# Shaping a minibinder for a type I restriction modification specificity protein

A tyrosine on a beta strand sits among hydrophobic side chains, with lysine-bearing loops nearby. This is the binding site on our target, a type I restriction modification DNA specificity domain-containing protein.

Target sequence, which may be only part of the protein: MNKIKLKKIARSNLYSYNLKEDNWEYINYLDTGNITMNHINEIQHINLRVEKLPSRAKRKVRYNNIIYSTVRPSQKHFGIIKNILPNFLVSTGFVVLEIDPLKADADFIYYFLT

Starting minibinder, 90 residues: SRREFENYRDVIEIAIRKYRGDPEMVRRLREILRTVRRIFETDPDDRREIERLKDELIDEGRELLILVRRRGVEHDPDLFILFMMIITLL

Folding the sequences together gives this model.
């Protein structure tokens, strides 16, 4: 693998929910404990008109982002995002990794190593 | 940051414990841990030293990937997280 192609192939945690500009009435929220090796157990629907935004509900994701958690890594909370729900947020417990498509293929990286 | 390094260390140490019966795997993992530690200990404004350490990490990551494929353990989730952390750090 070429050293130039390895450098800056990815950026992390690029987009966050903006409390001042994002006035969403609800969220679909994925917490670290609700995904294990690409299997999602539950996505929480939270009505922000009646419930408080969870403090960790901040990271926006895009198609083909890889998410992984380093907190208690033996729990294997990671996956690749293939479905973007409306008003979708993931926990700050994840690193949200965006692979630059000009430098590497996120599917190849994910499926080759999993 | 200090917490960020500790997360990296914890991931690498899980792999070291898992592969403790494989001296070549452990040696490669310890090399990576040492290089990652040096990156976090280096002044981030010392761009020359950071780039040197990242180049070393690239070489060490490539050697680990070769070994992982040779051992047939490329699908190990503990190694997946480790490789994602390396990619994030580069």
């Amino acid at each position: 693998m070429n050293k130039i192609k390895l450098k800056k192939i990815a950026r992390s945690n690029l987009y966050s929910y903006n409390l001042k500009e994002d006035n969403w009435e609800y969220i679909n929220y994925l917490d670290t404990g609700n995904i294990t090796m690409n299997h999602i157990n539950e996505i929480q629907h939270i009505n922000l008109r009646v419930e408080k935004l969870p403090s960790r509900a901040k990271r926006k994701v895009r198609y083909n982002n890889i998410i992984y958690s380093t907190v208690r890594p033996s729990q294997k909370h990671f996956g690749i995002i293939k479905n973007i729900l409306p008003n979708f947020l993931v926990s700050t417990g994840f690193v949200v990794l965006e692979i630059d498509p000009l430098k590497a293929d996120a599917d190849f990286i994910y499926y080759f190593l999993t | 940051s200090r917490r960020e390094f500790e997360n990296y260390r914890d991931v690498i140490e899980i792999a070291i414990r898992k592969y403790r019966g494989d001296p070549e795997m452990v040696r490669r993992l310890r090399e990576i841990l040492r290089t990652v530690r040096r990156i976090f200990e280096t002044d981030p404004d010392d761009r020359r030293e950071i780039e040197r350490l990242k180049d070393e990490l690239i070489d060490e990551g490539r050697e680990l990937l070769i070994l992982v494929r040779r051992r047939g353990v490329e699908h190990d989730p503990d190694l997946f997280i480790l490789f994602m952390m390396i990619i994030t750090l580069l």

Every structure here is predicted, and every binding outcome is computed from those structures rather than measured. Each candidate is an edit of the incumbent, the best design so far, and is compared with it.

## 1. M85L

The binder's Met85, on helix 4, rests against target Tyr68 and Thr70. What happens with leucine there?

Predicted affinity falls. The candidate cannot be placed reliably on the target, so its contacts are unknown. Branched leucine may fit less readily than flexible methionine.

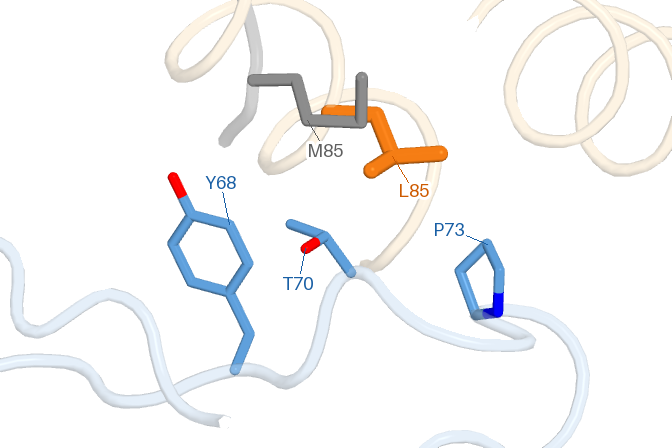
M85L, with the old side chain in gray, the new one in orange, and target Tyr68, Thr70 and Pro73 in blue. The close-ups each come from a single predicted structure, whose polar contacts are dashed; the discussion ignores those that don't recur across predictions.

## 2. F80E

On binder helix 4, Phe80 nestles among target Phe78, Tyr110, Leu113 and Thr114. How does glutamate fare?

Predicted affinity falls sharply, and no dependable arrangement emerges. Burying a charge among these largely nonpolar neighbors is probably costly.

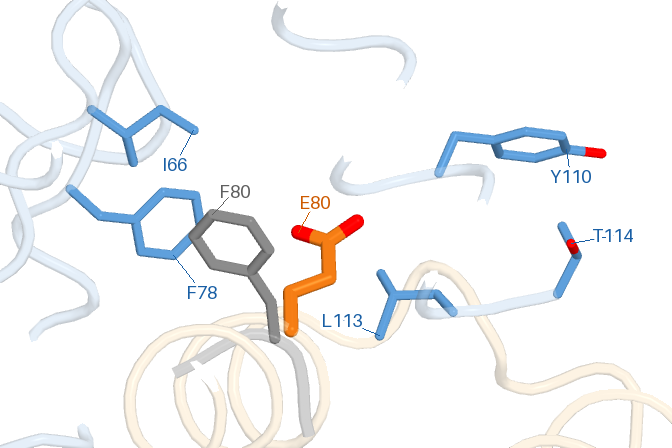
F80E beside target Phe78, Tyr110, Leu113 and Thr114.

## 3. D59L

Asp59, on binder helix 3, forms a salt bridge with target Lys3. What does leucine do in its place?

The edit is predicted to diminish binding. The binder's placement is uncertain, but leucine cannot pair with a charge, which may explain the loss.

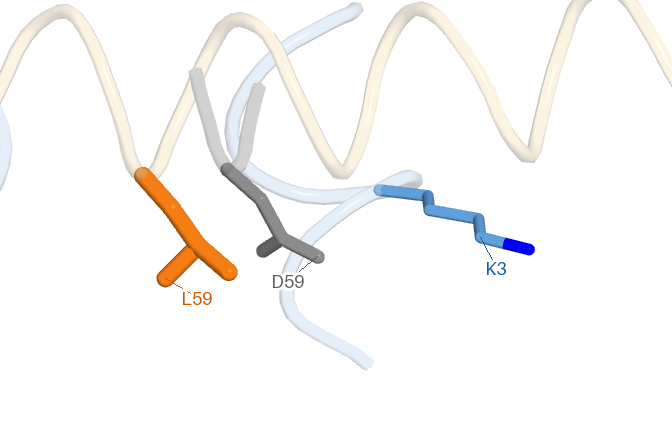
D59L beside target Lys3.

## 4. M84V

Met84 reaches from binder helix 4 to target Ile66, Tyr68 and Ile109. How does valine compare?

Predicted affinity is much lower, with no trustworthy model of the complex. Valine is also hydrophobic, but is probably too short to reach these residues.

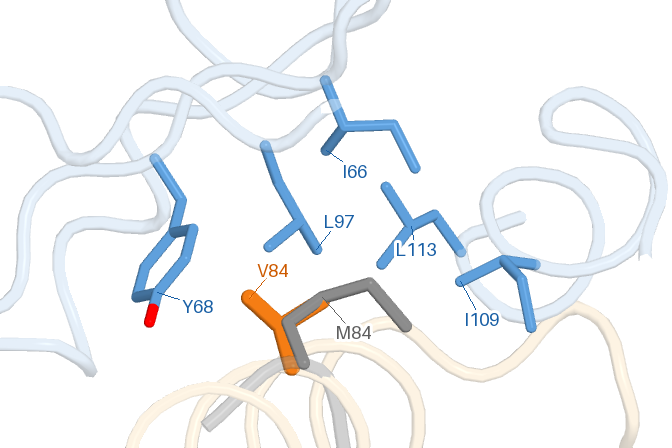
M84V with target Ile66, Tyr68, Leu97, Ile109 and Leu113.

## 5. D55I

The binder's Asp55, on helix 3, makes a salt bridge to target Lys7. What follows from isoleucine?

The predicted effect is negative. The new contacts are unresolved, though removing a charged partner for the lysine is a plausible cause.

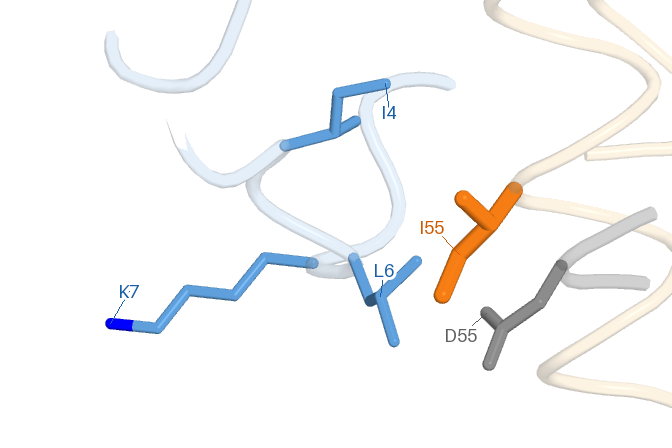
D55I near target Ile4, Leu6 and Lys7.

## 6. H75R

His75, in a binder loop, only grazes target Leu113 and Thr114. What does arginine bring?

Predicted affinity is essentially unchanged, and the starting design remains the incumbent. Arginine just brushes target Tyr111, apparently trading one marginal interaction for another.

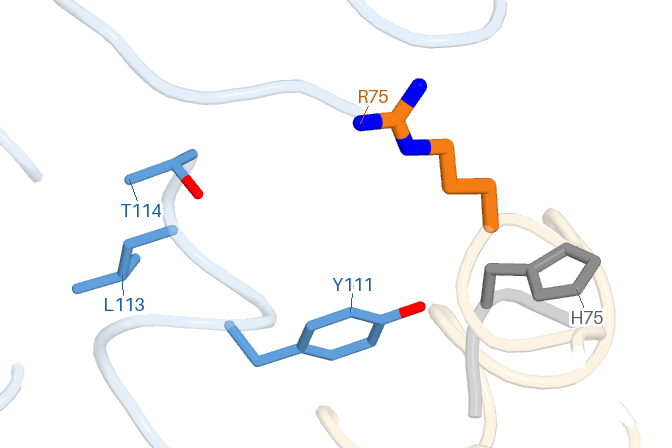
H75R near target Tyr111, Leu113 and Thr114.

## 7. F80D

What if aspartate replaces the binder's Phe80, whose ring meets target Phe78, Tyr110, Leu113 and Thr114?

The modelled interface deteriorates severely, leaving no reliable placement. As with glutamate, the likely problem is a charge where a broad nonpolar ring belongs.

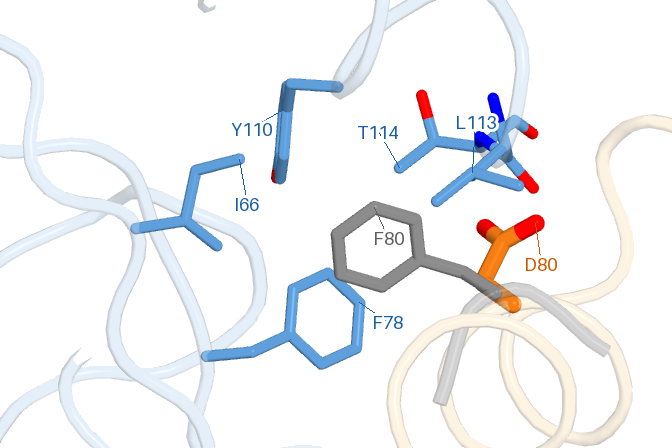
F80D beside target Phe78, Tyr110, Leu113 and Thr114.

## 8. I14F

Ile14, on binder helix 1, leans against target Pro73. How does phenylalanine fare there?

Predicted affinity is lower. Aromatic rings often sit well against proline, but this one may be too bulky. Without a dependable structure, that remains a guess.

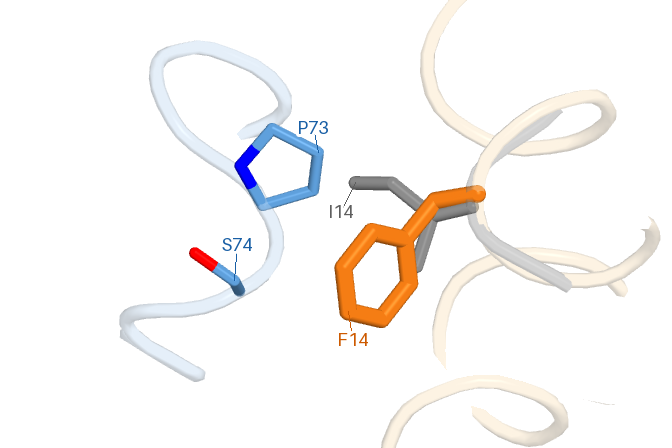
I14F, laid onto the earlier design's pose, near target Pro73 and Ser74.

## 9. R62V

Arg62, on binder helix 3, hydrogen bonds to the backbone of target Met1. What is the effect of valine?

Predicted affinity rises sharply, and R62V is carried forward in the new incumbent. Valine lies against target Met1, while binder Thr88 gains contact with target Leu97. A compact nonpolar residue may fit better here, and removing a positive charge may ease repulsion from the target's lysine-rich loop.

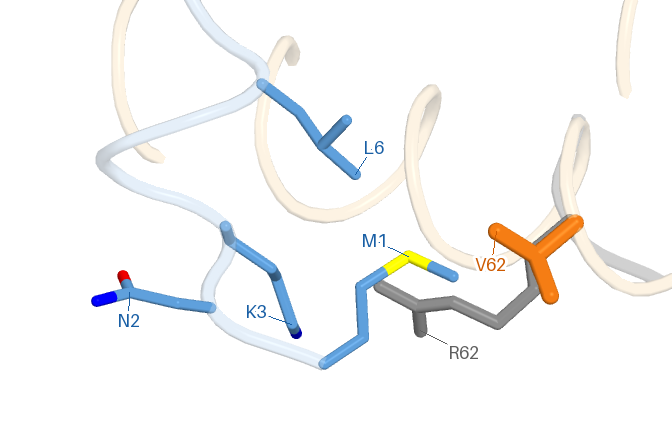
R62V with target Met1, Asn2, Lys3 and Leu6.

## 10. H75R

In this incumbent, the binder's loop residue His75 rests on target Thr114. How does arginine do in this setting?

Predicted affinity falls. Arginine touches the same threonine, so the contacts do not explain the result. An edit that is neutral in one design can carry a cost in a close relative.

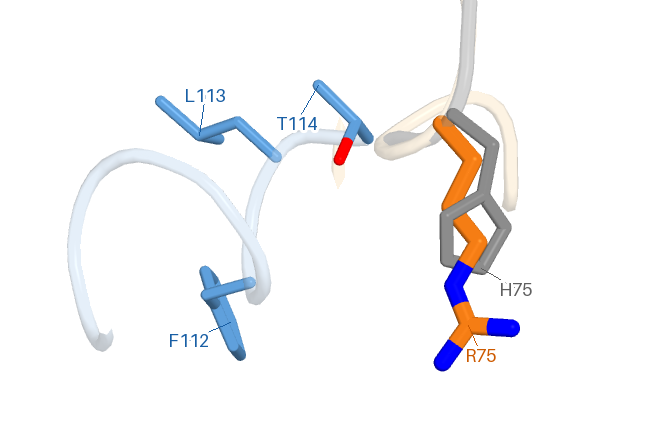
H75R near target Phe112, Leu113 and Thr114.

## 11. I87M

Ile87, on binder helix 4, sits against target Ile9. What happens with methionine?

The edit is predicted to diminish binding greatly, and the complex cannot be modelled with confidence. Isoleucine's compact, branched shape may matter here as well as its hydrophobicity.

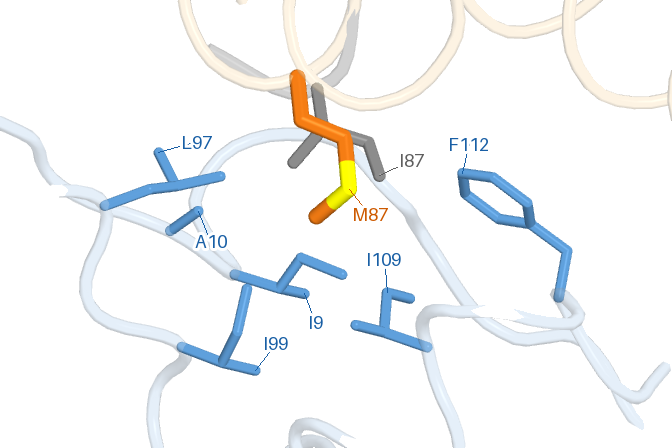
I87M with target Ile9, Ala10, Leu97, Ile99, Ile109 and Phe112.

## 12. I58D

Ile58, on binder helix 3, touches target Lys3, Leu6 and Lys7. How does aspartate compare?

The edit is predicted to boost binding, so I58D joins R62V in the incumbent. Aspartate lies along target Lys5, Leu6 and Lys7 and hydrogen bonds to the backbone of Leu6 and Lys7. Its short acidic side chain probably suits a positively charged loop with available backbone NH groups.

Elsewhere, binder Val62 shifts from target Met1 to Ile4 and Leu6, and binder Glu74 meets target Phe112. Binder Asp55 loses touch with target Lys3, as does binder Thr88 with target Leu97.

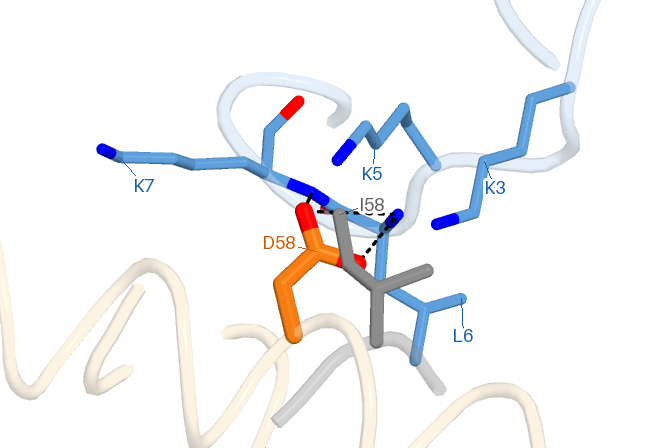
I58D beside target Lys3, Lys5, Leu6 and Lys7.

## 13. T88Y

Thr88, on binder helix 4, hydrogen bonds to target Tyr68. What does tyrosine do in its place?

The modelled interface deteriorates. The ring reaches target Ser12, Tyr68, Val95 and Leu97, and other binder residues gain contacts with target Tyr68 and Pro73. However, the threonine's hydrogen bond disappears, along with one from binder His75 to the backbone of target Phe112. These losses may outweigh the extra packing.

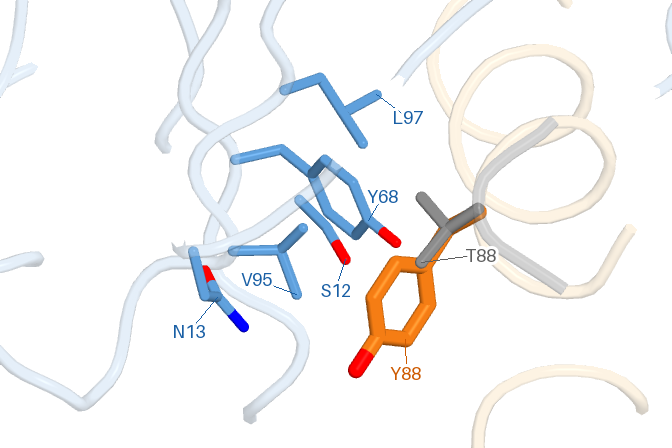
T88Y with target Ser12, Tyr68, Val95 and Leu97.

## 14. G61L

Gly61, on binder helix 3, is only just in reach of target Leu6. What follows from leucine?

The predicted effect is negative. The new side chain settles against target Leu6, but binder Met84 loses contact with target Leu97. Added bulk on helix 3 may disturb the seating of helix 4.

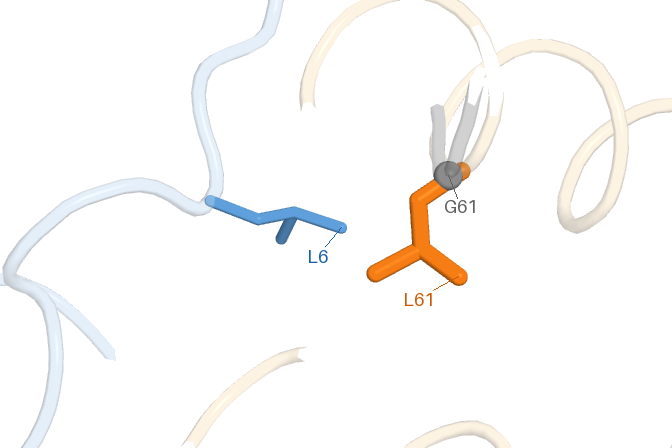
G61L beside target Leu6.

## 15. D58W

The binder's Asp58 lies along target Lys5, Leu6 and Lys7, hydrogen bonding to that loop's backbone. How does tryptophan fare?

Predicted affinity falls. Tryptophan touches only target Lys7, without the backbone bonds. Binder Asp59 also loses its salt bridge to target Lys3, and binder Val62 parts from target Ile4 and Leu6. The large ring probably holds the loop away.

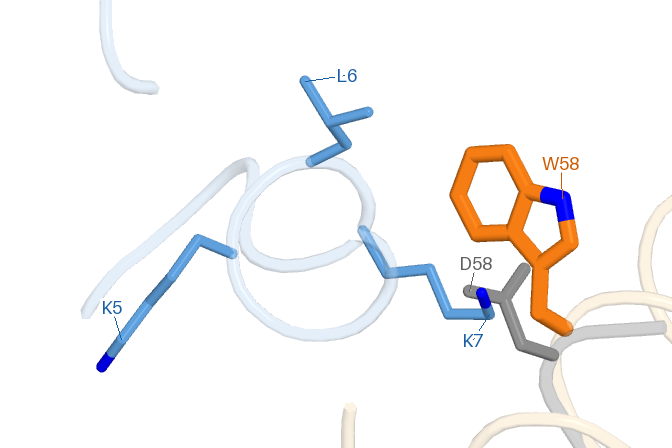
D58W beside target Lys5, Leu6 and Lys7.

## 16. T88I

What if isoleucine replaces the binder's Thr88, the hydrogen bond partner of target Tyr68?

Predicted affinity is far lower. Isoleucine contacts target Tyr68, Val95 and Leu97 but cannot form that bond. Despite new contacts with target Pro73 and Phe112, binder Phe80 separates from target Tyr110 and Thr114, and binder His75 loses its bond to the target backbone. Both edits at position 88 suggest that a small side chain with a well-placed hydroxyl matters.

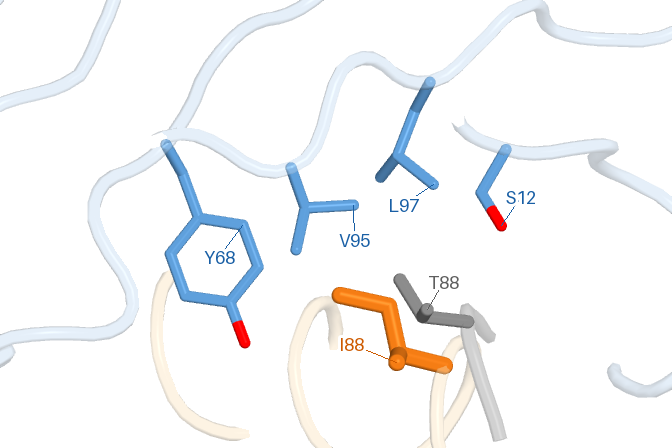
T88I with target Ser12, Tyr68, Val95 and Leu97.

## 17. M85L

In the present incumbent, binder Met85 rests against target Tyr68. How does leucine compare here?

The modelled interface deteriorates. Leucine meets target Thr70 and Pro73 instead of Tyr68. Some contacts appear elsewhere, including with target Phe108 and Phe112, but target Lys7 loses its salt bridge to binder Glu51 and its packing with binder Asp58. Binder His75 also loses its bond to the target backbone. Methionine's reach may help keep the whole interface aligned.

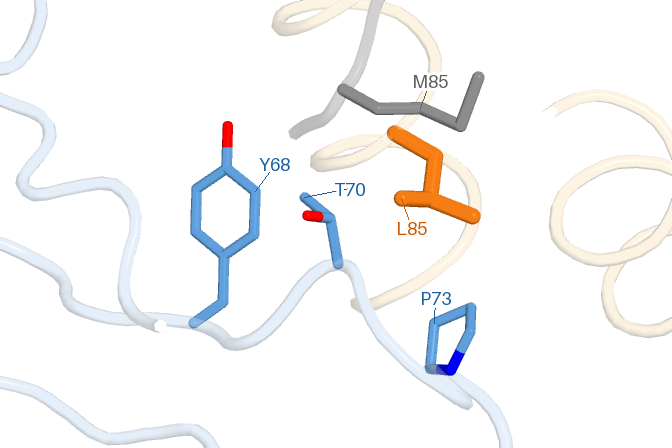
M85L near target Tyr68, Thr70 and Pro73.

## 18. F80V

The binder's Phe80 lies among target Phe78, Tyr110, Leu113 and Thr114. What is the effect of valine?

Predicted affinity falls steeply. Valine keeps the other neighbors but misses target Tyr110. Binder Ile81 moves from target Phe78 to Tyr68, and target Phe112 loses its contact with binder Glu74 and its hydrogen bond from binder His75. Taken with the acidic edits, this suggests that the position needs a large side chain as well as a nonpolar one.

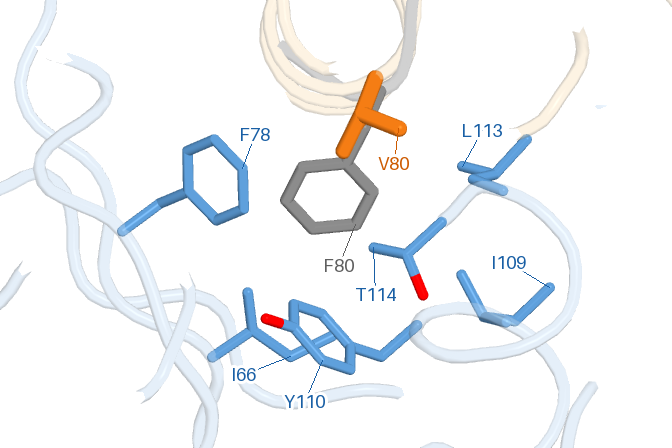
F80V beside target Phe78, Tyr110, Leu113 and Thr114.

## What this target wants from a binder

The best design overall carries R62V and I58D, and its predicted affinity is much higher than that of the start.

Final sequence: SRREFENYRDVIEIAIRKYRGDPEMVRRLREILRTVRRIFETDPDDRREIERLKDELDDEGVELLILVRRRGVEHDPDLFILFMMIITLL

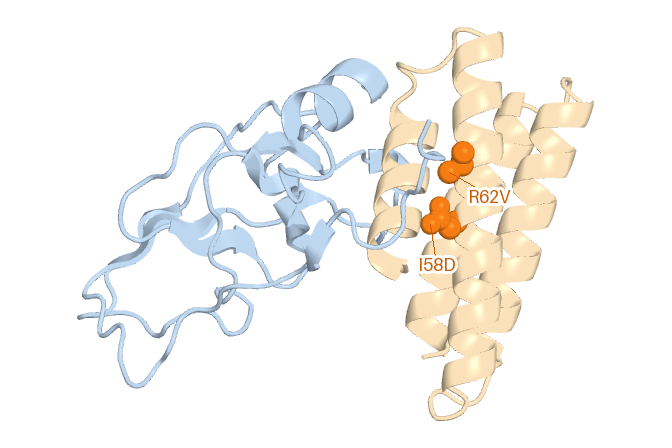
The final complex, with the target in pale blue, the binder in pale orange, and the side chains from I58D and R62V as orange spheres.

On binder helix 4, the predictions favor hydrophobic side chains of particular shapes. Phe80 supplies a large ring for target Phe78, Tyr110 and Leu113. Long, flexible Met84 and Met85 reach target Tyr68, and branched Ile87 meets target Ile9. Alongside them, binder Thr88 offers a small hydroxyl-bearing partner for target Tyr68.

On binder helix 3, the predictions favor acids facing the target's lysine-rich loop. Binder Glu51 and Asp55 pair with target Lys7, binder Asp59 pairs with target Lys3, and binder Asp58 hydrogen bonds to the loop's backbone. At binder position 62, compact, uncharged valine is preferred to arginine.

The predictions argue against an acid or a small residue at binder position 80, a shorter side chain at 84, and reshaping 85 or 87. They also disfavor hydrophobic residues at 55, 58, 59 and 88, extra bulk at 14 and 61, and, once Val62 is present, arginine at 75. Added nonpolar contact tends not to raise predicted affinity when it displaces the hydrogen bonds and salt bridges at these positions.